Biochemist: The target is a DUF3006 family protein from Halocatena, possibly a single domain. Its site combines a strand surface with a helical stretch, and our binder is a nanobody.

Target: MTEYRVSFDAIEDEVAKLILYKDGEFQEHLRYRIEELPDGAERNHLGGDFRPEFDDEGTITALHYDEELSERKREEAKEGVKRFKEKLEDS

Starting nanobody: QVQLQESGGGLVQAGGSLRLSCAASGRTFSIRTMGWFRQAPGTEREFVAAILRRFEITYYADSVKGRFTISIDKAKNTVYLQMNSLKPEDTAVYYCAASESGHPSLDYDYWGQGTQVTVSS

The predicted pose of the binder on its target:
Amino acid sequence: MTEYRVSFDAIEDEVAKLILYKDGEFQEHLRYRIEELPDGAERNHLGGDFRPEFDDEGTITALHYDEELSERKREEAKEGVKRFKEKLEDS
Amino acid sequence: QVQLQESGGGLVQAGGSLRLSCAASGRTFSIRTMGWFRQAPGTEREFVAAILRRFEITYYADSVKGRFTISIDKAKNTVYLQMNSLKPEDTAVYYCAASESGHPSLDYDYWGQGTQVTVSS
């Protein structure tokens, strides 16, 4: 079963920078002008995660914000930093 | 393919403050971590602070915790190091670094040229 996720990583000069993942693996960098974000994504979703919707040609037509997934990804990053800091202290 | 440009170094008296900046340019889409290292003469390069770009999660070396603050601009291409309560032992060349890794690490892919910070007593 194929699972897609899109993360909203940055805004640079009014261009949203997102990443498409397939089964947890990096697939593609995505760029949209902020005013051209797929339906369901907005500027205030910066840092969040989405479930994409595709048309028959594989183009993203919508991004469905997933609050629970977004919080889970943030917590995973915090745990990684915690482990790294513990490694620095032990050396 | 990624260039890092530091600025803001200089001479300051102990107890003073400085703010360093590092602007990233080029193919910055793949950068996930940005940070600061420093090196004084006769010593090894030392980790100072880093920030995970997407979540803006910060982490610091114990020697600077509470005195230095790393931050990033809204576009997430420029990182700053606010250095307060500076001590003579903070004297070093400060290097900006960037990594394509989303995991905290001491291994960085790109490095700036460095900026001198000198703290006089």

Structural biologist: Every structure and binding outcome here is predicted rather than measured. Numbering is sequential along each chain, not an antibody scheme, and the parent sequence means the best design so far.

Biochemist: If the starting nanobody acquires G26Y, which way does binding move?

Structural biologist: Upward, by prediction, so Y26 is kept. Neither residue at this CDR1 position touches the target steadily, suggesting an indirect effect. Binder R32 and R53 gain salt bridges to target D9 and E12 respectively, while binder F29 and L52 lose some packing.

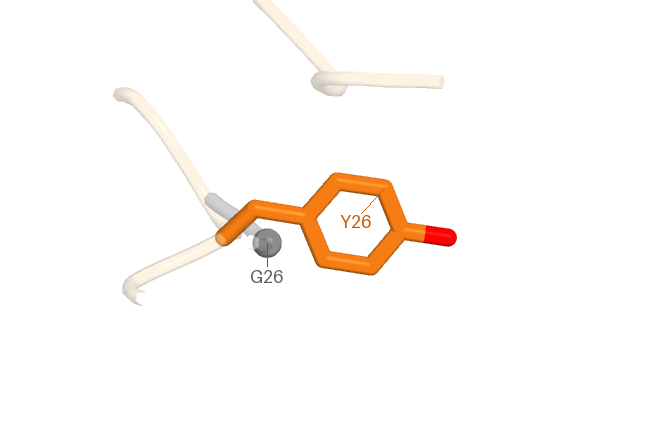
G26Y, with no target residue near enough to draw; close-ups show old side chains gray, new ones orange and target residues blue. Here and below, any dashes link polar atoms that lie close in one sampled model; the text goes by what most predictions agree on, which may be fewer bonds.

Biochemist: Suppose someone swaps in R27Y and S105V. Is that an upgrade?

Structural biologist: No, a predicted downgrade. In CDR1, R27 forms a salt bridge with target D13 that tyrosine cannot make; in CDR3, S105 only grazes target F84. The variant has no reliable pose, and either edit could be responsible.

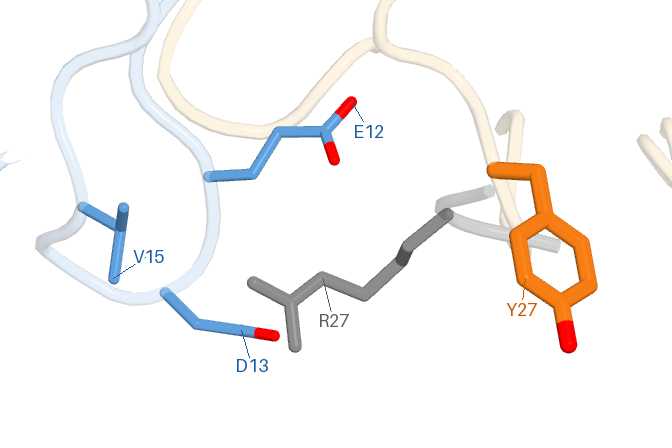
R27Y beside target E12, D13 and V15.

Biochemist: Is R32N with R54F harmful or helpful to the complex?

Structural biologist: Very harmful, the prediction says, leaving the binder's placement uncertain. R32 in CDR1 pairs with target D9, while R54 in CDR2 pairs with target D49 and hydrogen-bonds to the G47 and G48 backbone. Removing both positive charges plausibly leaves those acids without partners.

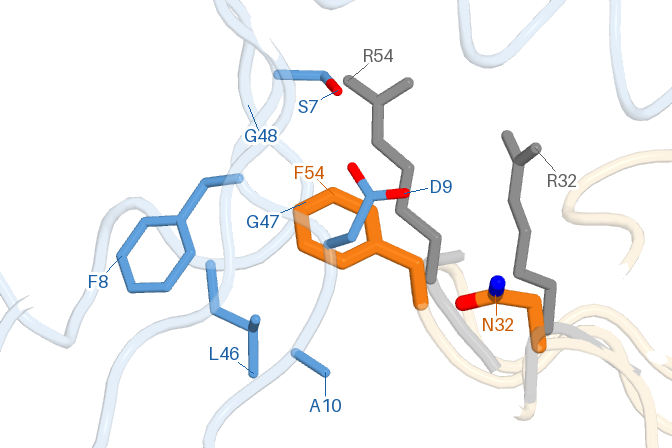
R32N and R54F overlaid on the parent pose, near target S7, D9 and G47.

Biochemist: How does binding shift with R27K and R54Y?

Structural biologist: It is predicted to weaken sharply, and no dependable pose emerges. Lysine preserves the charge facing target D13, whereas tyrosine cannot keep the salt bridge to target D49. That makes R54Y the likelier cause, though it is not isolated.

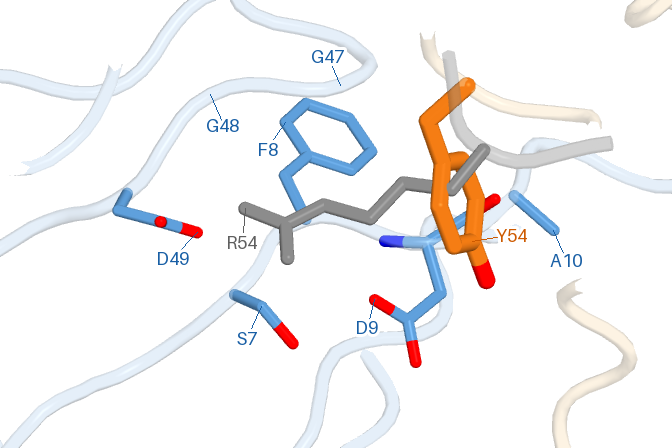
R54Y beside target D9, G47 and D49.

Biochemist: Assuming the F55D variant is built, does it beat the parent sequence?

Structural biologist: No, it is expected to fall far short, with no convincing placement. F55 in CDR2 rests against target K73, R74 and A77. Despite the positive charges there, this patch seems to want a broad nonpolar face, which aspartate lacks.

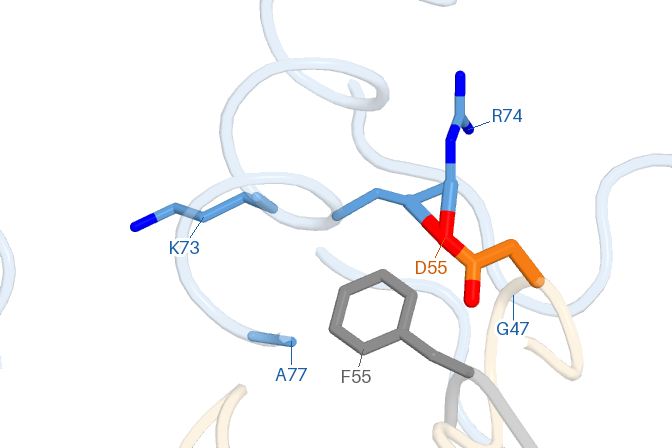
F55D beside target K73, R74 and A77.

Biochemist: If the parent sequence acquires R27S and R54D, where does binding go?

Structural biologist: Steeply downward in the prediction, with the pose unresolved. The arginines pairing with target D13 and D49 both disappear, and the new aspartate may be repelled by target D9 and D49.

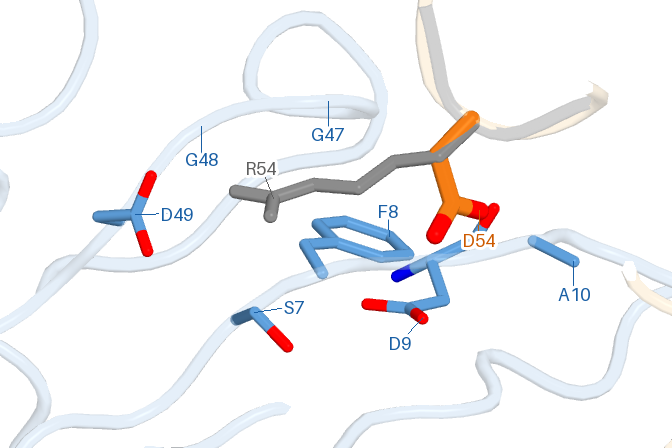
R54D overlaid on the parent pose, near target D9, G47 and D49.

Biochemist: Suppose F55W goes in. Is that an upgrade?

Structural biologist: Yes, a predicted upgrade, and it is carried forward. Tryptophan still lies against target K73, R74 and A77, although a backbone hydrogen bond to R74 drops out, as does binder I57's contact with target K78. The larger ring may cover the patch better, but the contacts alone don't explain the gain.

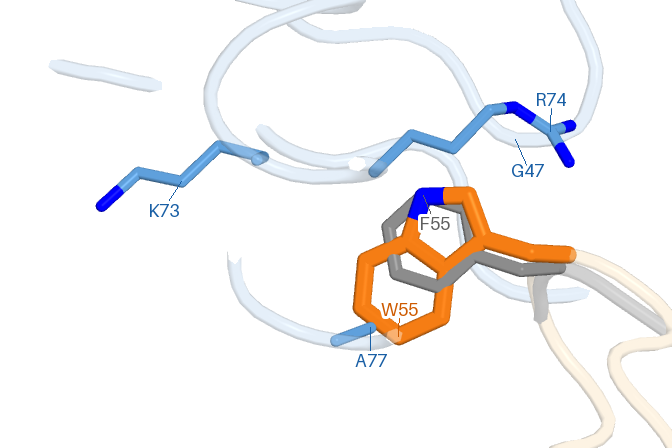
F55W beside target K73, R74 and A77.

Biochemist: Is F29L with Y59R harmful or helpful?

Structural biologist: Strongly harmful, as modelled, with no trustworthy pose. F29 in CDR1 contacts target K17, and Y59 in CDR2 covers target V81 and F84. Arginine probably suits that hydrophobic surface poorly, though F29L may contribute.

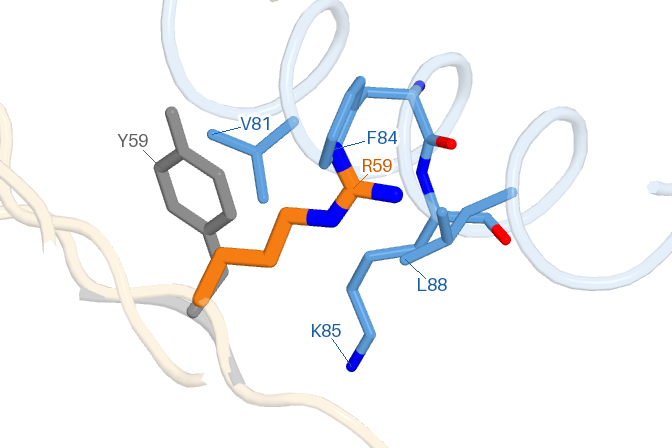
Y59R overlaid on the parent pose, near target V81, F84 and K85.

Biochemist: How does binding shift if the binder takes on F29D and I57Y?

Structural biologist: It is predicted to weaken greatly. Binder D29 keeps contact with target K17, reaches H29 and gains salt bridges to K17 and R31. In CDR2, I57 touches target A77, while tyrosine also reaches R74 and K78. These added contacts don't explain the loss, and this pair cannot separate the edits.

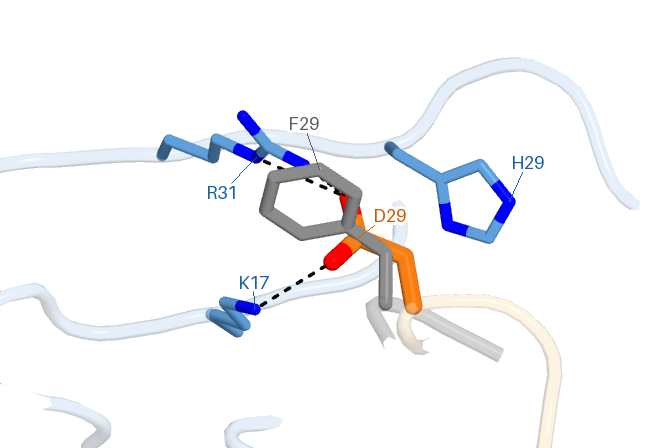
F29D beside target K17, H29 and R31.

Biochemist: Would an I57M variant beat the parent sequence?

Structural biologist: Probably not; its computed binding falls short. Methionine extends beyond target A77 to R74 and K78, but the compact, branched isoleucine may sit better against the helix.

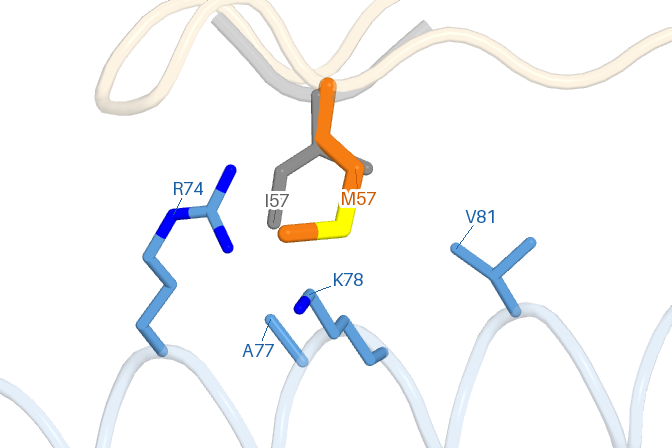
I57M beside target R74, A77 and K78.

Biochemist: With P104F added, which direction does binding move?

Structural biologist: Downward, according to the prediction. P104 in CDR3 nestles against target G80, V81 and F84, and phenylalanine loses the G80 contact. Proline may fit that shallow spot better or hold the loop in shape.

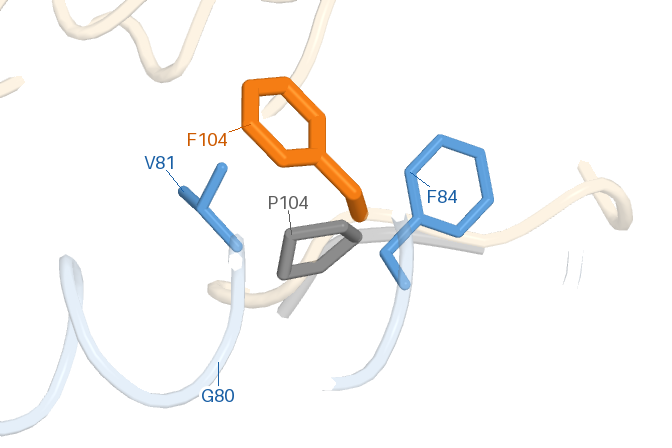
P104F beside target G80, V81 and F84.

Biochemist: Suppose someone swaps in R53M. Is that an upgrade?

Structural biologist: No, more of a wash in predicted binding, so R53 stays. This CDR2 arginine pairs with target E12, while methionine makes no lasting contact. That salt bridge apparently adds little.

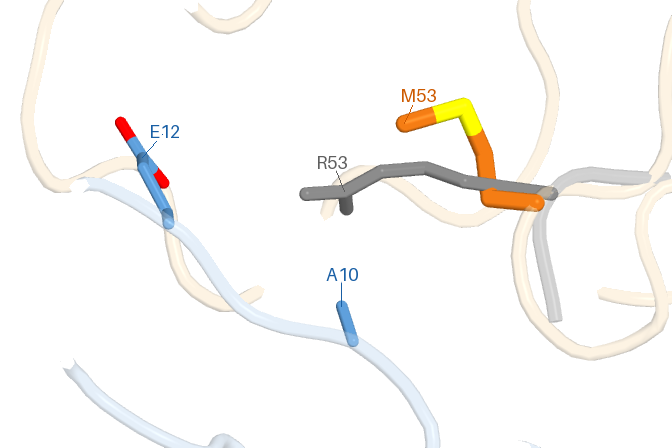
R53M beside target A10 and E12.

Biochemist: Is T28N with R54K harmful or helpful?

Structural biologist: Helpful, by prediction, and both join the parent sequence. In CDR1, position 28 trades a glancing contact with target K17 for one with R31. Binder K54 keeps the salt bridge to target D49 and hydrogen-bonds to S7 instead of the G47 and G48 backbone. Retaining the charge probably matters, but neither edit earns sole credit.

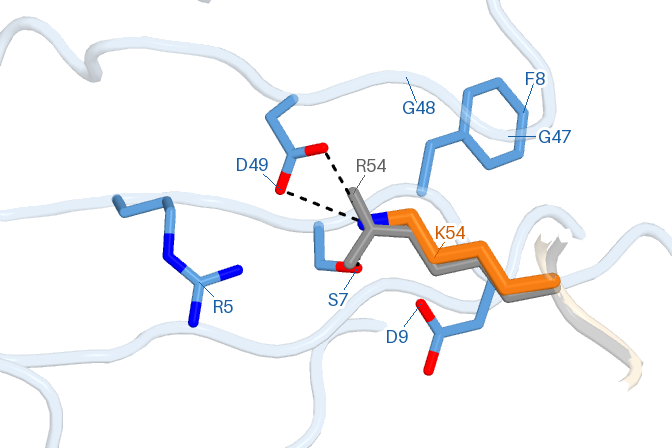
R54K beside target S7, D9 and D49.

Biochemist: How does binding shift with I57M in this parent sequence?

Structural biologist: It is again expected to weaken. Methionine once more adds target R74 and K78 to the A77 contact, suggesting that extra reach does not mean better fit.

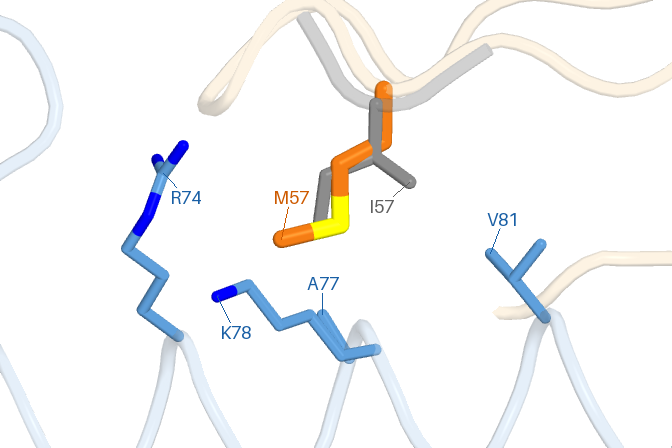
I57M beside target R74, A77, K78 and V81.

Biochemist: Assuming I57Y is built alone, does it beat the parent sequence?

Structural biologist: No, it falls far short in the prediction. Tyrosine spreads from target A77 to R74, K78 and V81 and hydrogen-bonds to the R74 backbone, while binder R53 loses target E12. Its bulk may shift the binder, and could also account for the earlier loss alongside F29D.

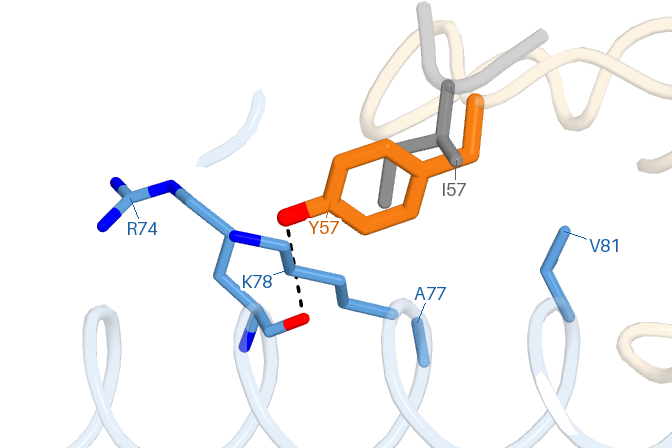
I57Y beside target R74, A77, K78 and V81.

Biochemist: If the parent sequence acquires T58G and P104G, which way does binding move?

Structural biologist: Downward, as computed. Position 58 in CDR2 has no stable contact either way. Binder G104 merely brushes target F84, giving up proline's packing on G80, V81 and F84. Both glycines may also loosen their loops.

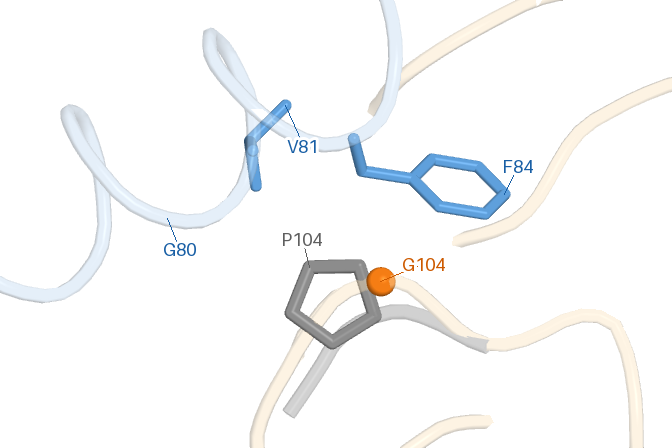
P104G beside target G80, V81 and F84.

Biochemist: Suppose F29D and S30W go in together. Is that an upgrade?

Structural biologist: Yes, a predicted upgrade, and both are kept. In CDR1, S30 only skims target D9, I19 and H29, whereas tryptophan settles against K17, I19, H29 and R31. Binder position 29 goes from a faint touch on target K17 to a backbone hydrogen bond. Fuller coverage of the strands plausibly helps, though the credit belongs to the pair.

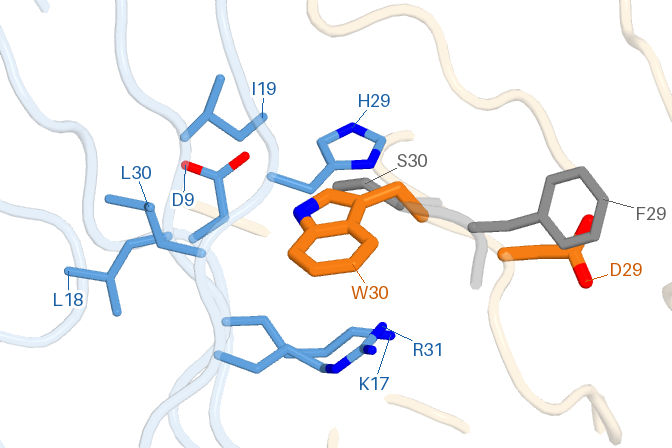
F29D and S30W beside target K17, I19, H29 and R31.

Biochemist: Is W30S with K54F harmful or helpful?

Structural biologist: Severely harmful in the prediction, with no credible pose. Serine removes the ring lying on the target strands, and phenylalanine removes the charge paired with target D49. Either loss could matter.

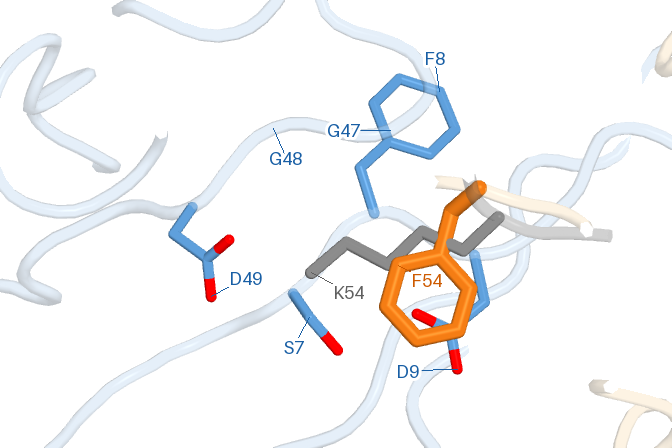
K54F beside target S7, D9 and D49.

Biochemist: Which design comes out best overall?

Structural biologist: The one carrying G26Y, T28N, F29D, S30W, R54K and F55W. It is predicted to bind far better than the start, with a confidently modelled interface.

Final nanobody: QVQLQESGGGLVQAGGSLRLSCAASYRNDWIRTMGWFRQAPGTEREFVAAILRKWEITYYADSVKGRFTISIDKAKNTVYLQMNSLKPEDTAVYYCAASESGHPSLDYDYWGQGTQVTVSS

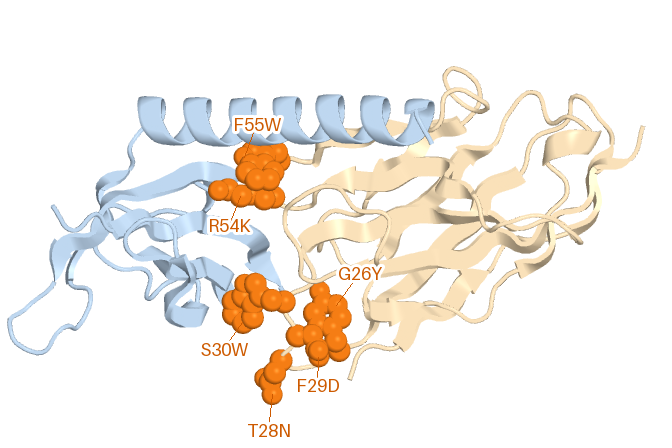
The final complex, with the target pale blue, the binder pale orange and side chains that differ from the start as orange spheres.

Biochemist: What does this target want from a binder?

Structural biologist: On the strands, the predictions favor a positive side chain at binder position 54, facing target D49; every variant lacking one fares far worse, though always with a second edit. The favored design also pairs binder R32 with target D9, sets binder Y26 against target E12, and lays binder W30, accompanied by D29, over target I19 and H29.

Along the helix, they favor a large aromatic at binder position 55, compact isoleucine at 57 and proline at 104, with binder F47, Y59 and L106 covering the target's hydrophobic V81, F84 and L88 patch. They argue against aspartate at 55, longer or bulkier residues at 57, replacing the proline and, less certainly, arginine at 59. Extra contacts alone do not promise better predicted binding.